# A minibinder against a fish C-type lectin domain

The starting design is a 73-residue helical minibinder that lays its first two helices against a C-type lectin domain-containing protein from Percomorphaceae.

Target sequence, possibly one domain of the full protein: MDTSEDHKSLKKKGSEHCLVGLDDPTPNVKVPRIEKTWEEALEHCRGNHGDLTSLLSETGNLLVQREIQDPTFTQQVWVGLRFLGDTWLWANGDPLEFQAWNQTGDPDQQCPVQKRCGALTKQGEWENRDCQEKLNFICNEIR

Starting design: QIPSEEQKRQMKENKDYAKAALYTYEIGKEKGRKDLAEKLLTSIKKVYKIAENMGVFDFDPELEKKIEEVINQ

Backbone model:
Amino acid sequence: MDTSEDHKSLKKKGSEHCLVGLDDPTPNVKVPRIEKTWEEALEHCRGNHGDLTSLLSETGNLLVQREIQDPTFTQQVWVGLRFLGDTWLWANGDPLEFQAWNQTGDPDQQCPVQKRCGALTKQGEWENRDCQEKLNFICNEIR
Amino acid sequence: QIPSEEQKRQMKENKDYAKAALYTYEIGKEKGRKDLAEKLLTSIKKVYKIAENMGVFDFDPELEKKIEEVINQ
Repeated sequence: MDTSEDHKSLKKKGSEHCLVGLDDPTPNVKVPRIEKTWEEALEHCRGNHGDLTSLLSETGNLLVQREIQDPTFTQQVWVGLRFLGDTWLWANGDPLEFQAWNQTGDPDQQCPVQKRCGALTKQGEWENRDCQEKLNFICNEIR
Repeated sequence: QIPSEEQKRQMKENKDYAKAALYTYEIGKEKGRKDLAEKLLTSIKKVYKIAENMGVFDFDPELEKKIEEVINQ
């Protein structure tokens, strides 16, 4: 059951201004070659005109996953996920709508007692981990 | 008495939690996200009260001052 209507409807908007936000598929991110706790990583990113990265879409998640593949980086890298106020949040206040939690992580992942920081794995899934672990981390330039 | 290694871990986690909650609280205020700001304010009050009740309070003076300003506004 094939429908061919998807590609033919893309021309209805037809404005060059609609494409300005799509000019670079590579996220503007950096993975510093240093390992820090989650809080130290946040401070580092803030000190360099950025923030710990939020992963807001499947596409954004895949692009950042690509950036962490260097074998010299830790197997997981910190992102802006933090368990605060009895829920997972992006520390920079971005809405948490897209999720990519690893099914094989901590069994109480939704209500963790100790592993209250989130990291991206090289497989592209999220894990909750102990916030005091020193990992590589990924900073996003927001301003 | 010298705190145990587990008590030292818990003190550091409470401090780090409070710092993270304050950070996101300020962002919630800045972006006009009242629900986010209120949620984080509640969390800041809880961690501060827990630290006081347990007697394992180890916030540096600047962090403690900021928490008190936020709680008492």

The binder's first helix runs from target Asp130 and Gln132, past the target helix bearing Trp38, Glu39, Leu42 and Arg46, to the loop at Ala91 and Asn92. Its second helix rests on target Leu84, Gly85, Thr87 and Leu89.

All structures and binding effects here are model predictions, and experiments might show something different. Each candidate mutates the working design, the best binder so far, and is compared with it.

## The first helix and its neighbours

What do Tyr17→Phe and Ala21→Ile do together in the first helix?

Result: The candidate comes out far behind in the prediction. Tyr17 lies against target Leu84 and hydrogen-bonds to the Gly85 backbone, while Ala21 only grazes Leu84. The mutant cannot be placed reliably on the target. Losing the tyrosine hydroxyl or crowding position 21 could each be responsible.

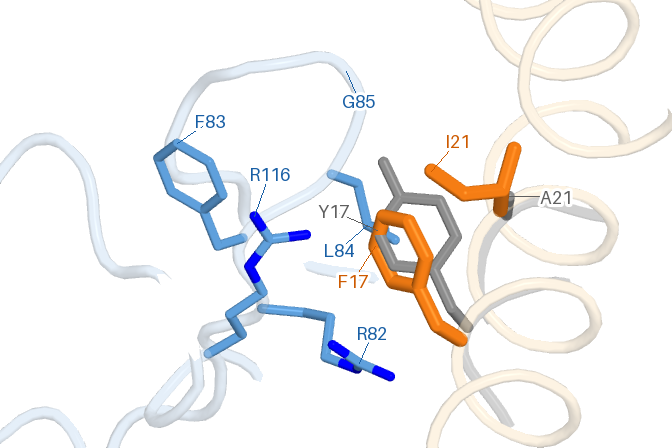
Tyr17→Phe and Ala21→Ile, overlaid on the earlier pose near target Leu84 and Gly85, with old side chains gray, new ones orange and target residues blue. These views use one predicted model apiece and draw its polar contacts as dashes; some don't hold up in repeat predictions, and the text doesn't count them.

How does Ala20→Thr fare, midway along that helix?

Result: Predicted affinity falls. Alanine nestles against target Trp38, Arg82 and Leu84. Threonine keeps Trp38 and hydrogen-bonds to target Glu39, but loses the other packing, suggesting that a branched, polar side chain fits poorly here.

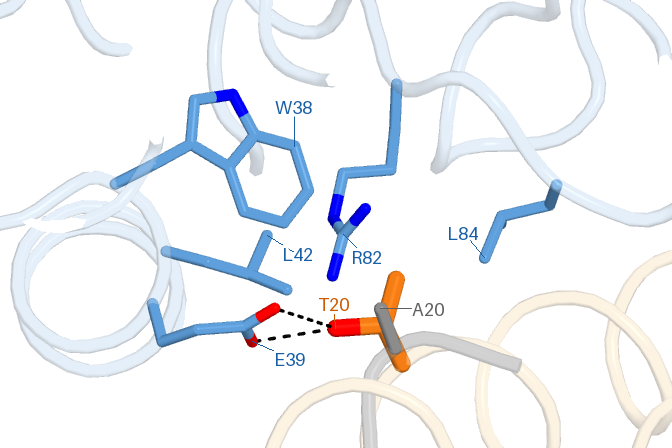
Ala20→Thr beside target Trp38, Glu39, Arg82 and Leu84.

What about Ile27→Val, farther along?

Result: The modelled interface improves, and this becomes the working design. Both side chains touch target Asn92, and binder Tyr23 now also packs against target Asp51. The smaller valine may let the helix settle more comfortably.

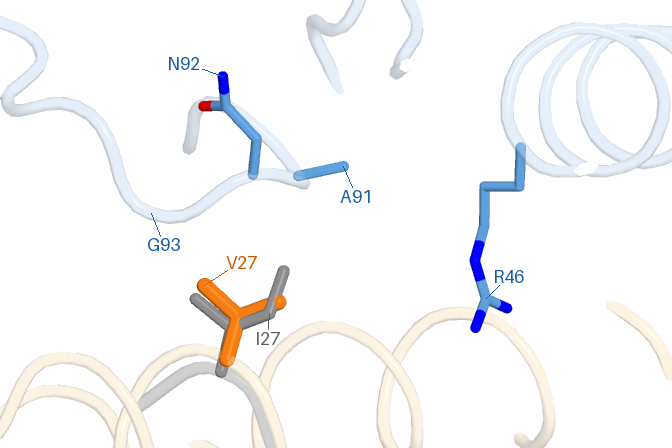
Ile27→Val beside target Ala91 and Asn92.

What follows from combining Tyr17→Asp, Arg33→Gln in the connecting loop, and Leu36→Phe in the second helix?

Result: Predicted affinity falls sharply, and no dependable pose emerges. The mutations replace Tyr17's ring on target Leu84, Arg33's hydrogen-bonding side chain at the target Gly93 backbone, and Leu36's packing on target Leu89. Their separate effects are unknown.

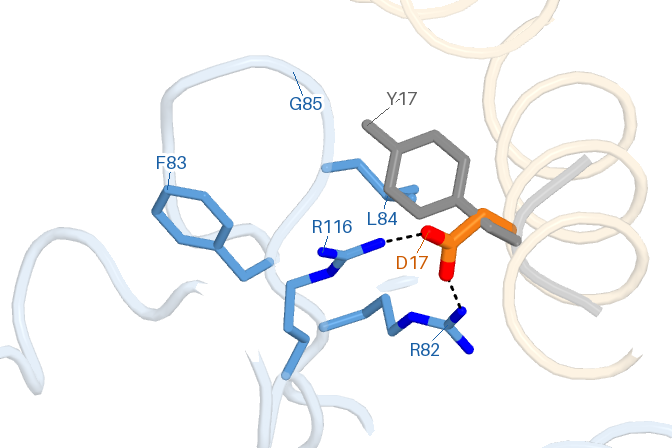
Tyr17→Asp near target Arg82, Leu84 and Gly85.

How does Arg9→Tyr, early in the first helix, fare with Lys34→Glu in the second?

Result: The pair comes out ahead in the prediction and is carried forward. In the preceding design, Arg9 forms a salt bridge with target Asp130. Tyrosine hydrogen-bonds to Asp130 instead, packs against it and target Gln132, and preserves a backbone hydrogen bond to Gln132. Binder Leu36 loosens from target Leu89. Position 34 has no lasting contact either way, so the ring's added surface is a plausible, though unisolated, explanation.

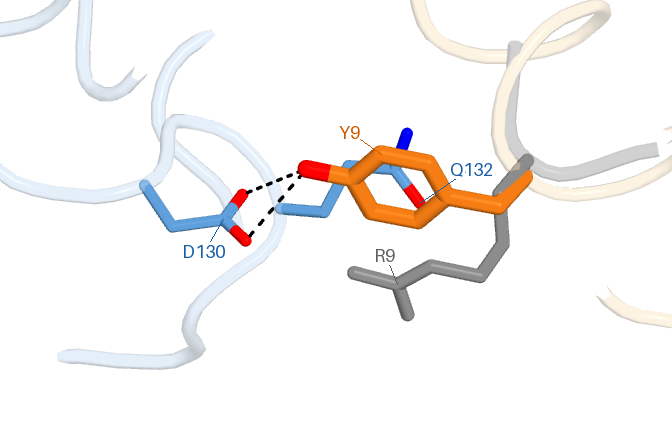
Arg9→Tyr beside target Asp130 and Gln132.

## The face of the first helix

What happens with Tyr23→Glu?

Result: The modelled interface deteriorates greatly. Tyrosine packs against target Leu42, Arg46 and Ala91 and hydrogen-bonds to Asp51. Glutamate forms a salt bridge with Arg46 but brings negative charge near target Glu39. Binder Ala20, Thr24 and Ser43 also lose contacts. Charge pairing apparently cannot replace the ring's fit.

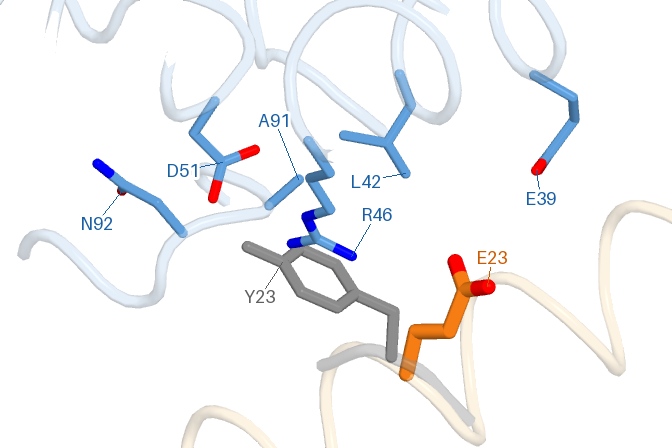
Tyr23→Glu among target Glu39, Leu42, Arg46 and Asp51.

And Tyr9→Ala together with Tyr23→Val?

Result: The prediction puts this candidate far behind. Ala9 has no steady hold on target Asp130 or Gln132. Val23 still reaches target Leu42 and Arg46, but not Ala91 or Asp51. Binder Lys12 and Asp16 gain hydrogen bonds to Gln132, which seemingly cannot offset shortening both tyrosines.

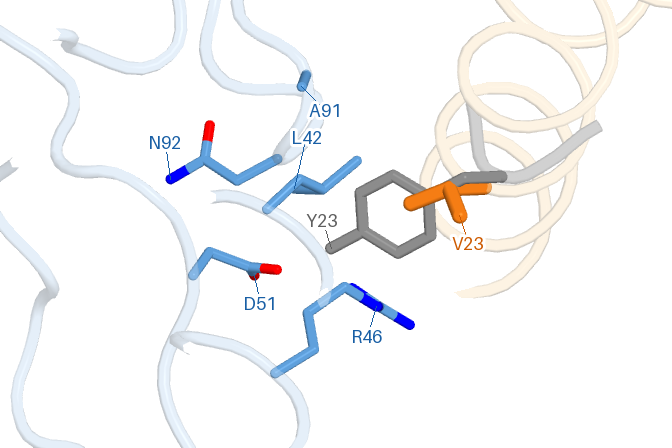
Tyr23→Val near target Leu42, Arg46, Asp51 and Ala91.

What does Ala20→Ile do?

Result: Predicted affinity drops steeply. Isoleucine keeps the contact with target Trp38 but loses Leu84, and distant binder Tyr9 loses its hydrogen bonds to target Asp130 and Gln132. Isoleucine is nonpolar, so this and the threonine result point to bulk, which may push the helix out of place.

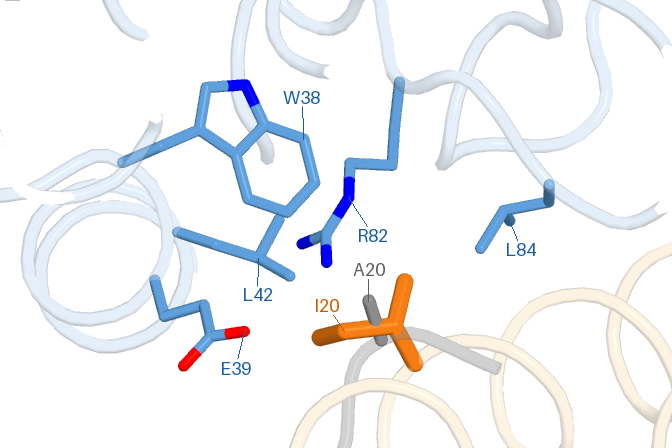
Ala20→Ile beside target Trp38 and Leu84.

## Around the target's Leu84 and Gly85

How do Tyr17→Leu and Leu36→Val fare?

Result: The modelled interface deteriorates markedly. Leu17 only brushes target Arg82, Phe83 and Leu84, and its side chain cannot hydrogen-bond to Gly85. Position 36, already marginal, now skims only target Gly93. Binder Ala20 also loses target Leu84, and Ser43 its bond to Gly85. Removing Tyr17 is the likelier cause, though it is not tested alone.

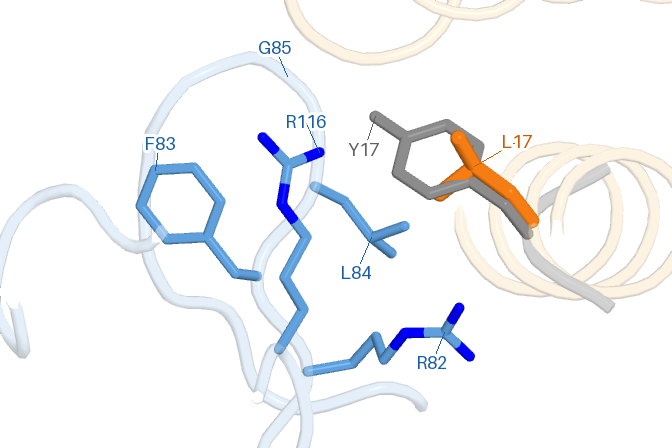
Tyr17→Leu near target Arg82, Phe83, Leu84 and Gly85.

What about Glu34→Lys with Leu40→Ile, both in the second helix?

Result: This pair comes out behind in the prediction. Position 34 stays clear of the target, and either residue at 40 packs against target Leu84. The contacts leave the decline unexplained.

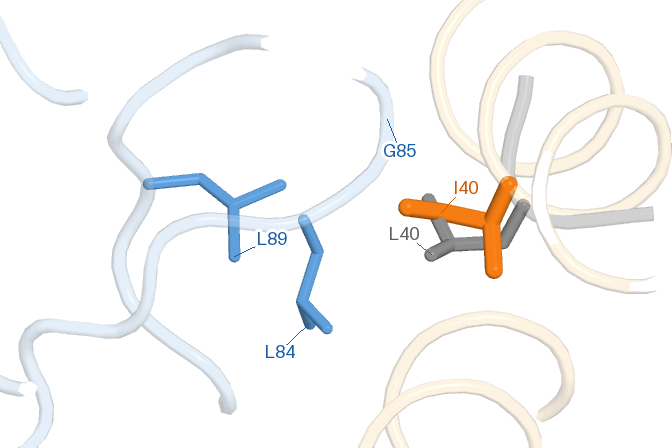
Leu40→Ile near target Leu84 and Leu89.

What comes of Gln10→Glu, Ser43→Ala and Glu64→Lys, one in each helix?

Result: Predicted affinity rises, and all three join the working design. Positions 10 and 64 make no stable target contact before or after. Ala43 gives up serine's hydrogen bond to the target Gly85 backbone, and binder Lys39 also leaves Gly85, while binder Glu13 gains packing on target Gln132. Alanine's preference for helices might help, but no mutation can be credited individually.

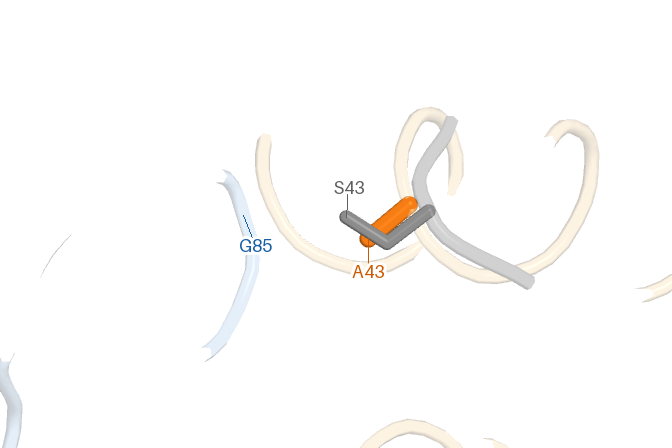
Ser43→Ala beside target Gly85.

## The edges of the interface

How does Tyr9→Trp compare?

Result: Predicted affinity is essentially unchanged, so tyrosine stays. Tryptophan preserves the packing and hydrogen bonds with target Asp130 and Gln132 and also reaches Gln114. Binder Glu13 trades its contacts with Gln132 for a salt bridge to target Arg82. Either ring appears to suit this site.

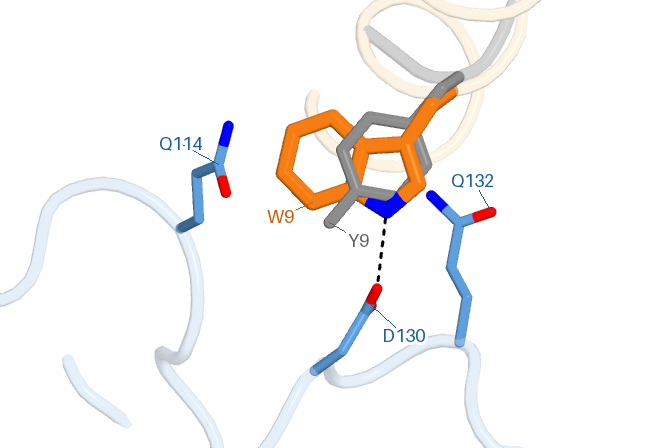
Tyr9→Trp beside target Gln114, Asp130 and Gln132.

What does Lys39→Met do in the second helix?

Result: The two come out about level in the prediction, and lysine is retained. Methionine keeps the packing on target Thr87 and adds Leu89. Neither lysine's charge nor the extra nonpolar contact seems decisive.

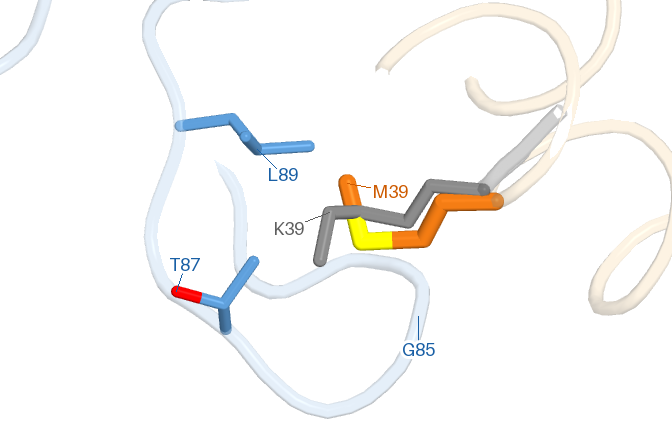
Lys39→Met beside target Thr87 and Leu89.

And Val27→Asp?

Result: The modelled interface deteriorates severely. Aspartate still touches target Asn92 but sits close to target Asp51. Repulsion between these acids probably contributes, and a new salt bridge from binder Lys31 to target Asp94 does not compensate.

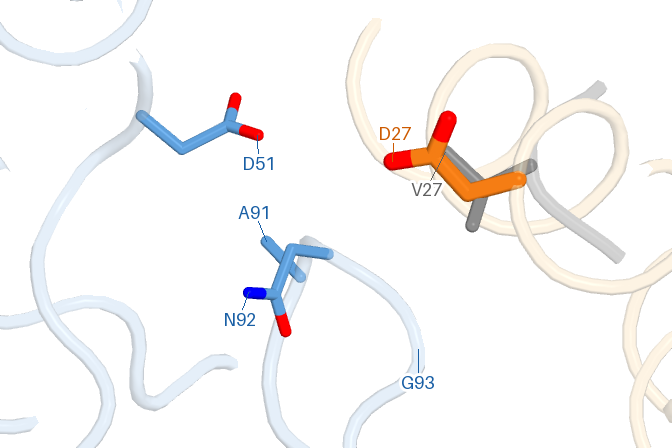
Val27→Asp near target Asp51 and Asn92.

## Across the binding face

What happens when Tyr17→Asp, Tyr23→Arg and Leu40→Tyr are combined?

Result: The candidate lands far behind in the prediction. Asp17 still touches target Leu84 and forms salt bridges with Arg82 and Arg116, but loses the Gly85 bond. Arg23 leaves the tyrosine's site to pair with target Glu43. Tyr40 extends from target Leu84 to Leu89 and hydrogen-bonds to the Trp90 backbone. The binder shifts, with its Tyr9 and Lys12 losing target Gln132. The new interactions seem a poor exchange for the original fit.

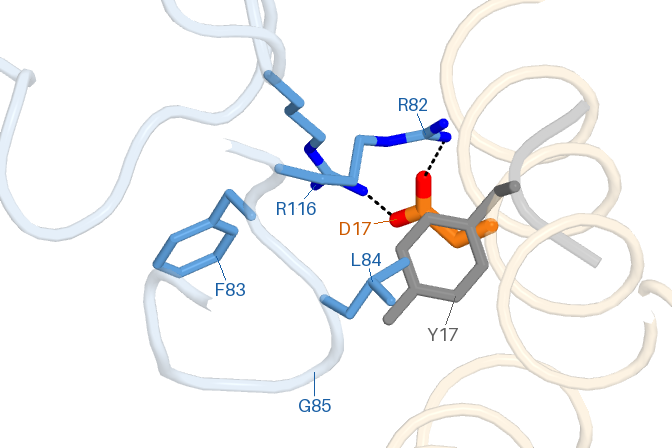
Tyr17→Asp near target Arg82, Leu84 and Arg116.

How do Tyr9→Lys and Ala20→Leu fare together?

Result: Predicted affinity falls a long way. Despite its positive charge, Lys9 keeps no steady contact with target Asp130 or Gln132, and binder Lys12 and Glu13 lose contacts with Gln132 too. Leu20 packs against target Trp38 and Leu84 and adds Arg82, yet may be too bulky. Either mutation could be responsible.

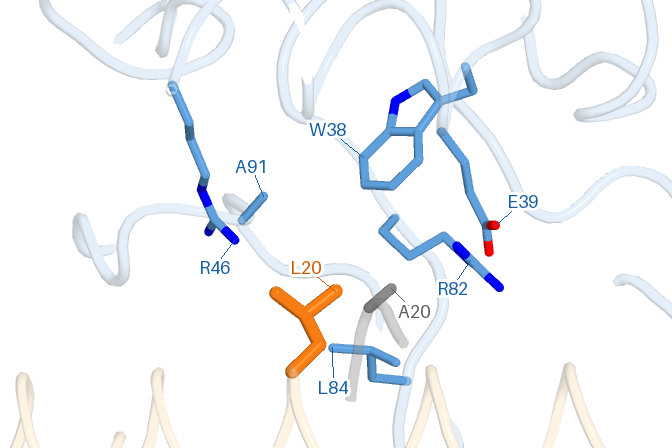
Ala20→Leu among target Trp38, Arg82 and Leu84.

## The overall best design

The best design carries Arg9→Tyr, Gln10→Glu, Ile27→Val, Lys34→Glu, Ser43→Ala and Glu64→Lys. It comes out far ahead of the start in the prediction, with a confidently modelled interface.

Final sequence: QIPSEEQKYEMKENKDYAKAALYTYEVGKEKGREDLAEKLLTAIKKVYKIAENMGVFDFDPELKKKIEEVINQ

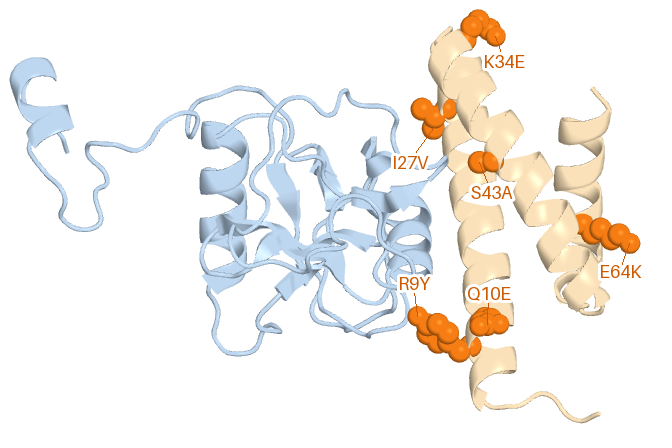
The whole final complex, with the target pale blue, the binder pale orange and side chains that differ from the start as orange spheres.

## What this target wants

The predictions favor a first helix carrying hydrogen-bonding aromatic residues. Binder Tyr23 covers target Leu42, Arg46 and Ala91 and bonds to Asp51. Binder Tyr17 covers target Leu84 and bonds to the Gly85 backbone, although its replacements are only tested alongside other mutations. At binder position 9, tyrosine or tryptophan suits target Asp130 and Gln132.

They also favor small side chains nearby: alanine at binder position 20 against target Trp38 and Leu84, and valine at 27 against target Asn92. Binder Thr24, Lys31 and Arg33 hydrogen-bond to the target backbone from Ala91 to Gly93. In the second helix, Leu40 rests on target Leu84, position 39 accepts lysine or methionine, and Ser43's hydrogen bond appears dispensable.

The predictions argue against bulk at binder position 20, an acid at 27 beside target Asp51, and trading the central tyrosines for charged residues, even when salt bridges result.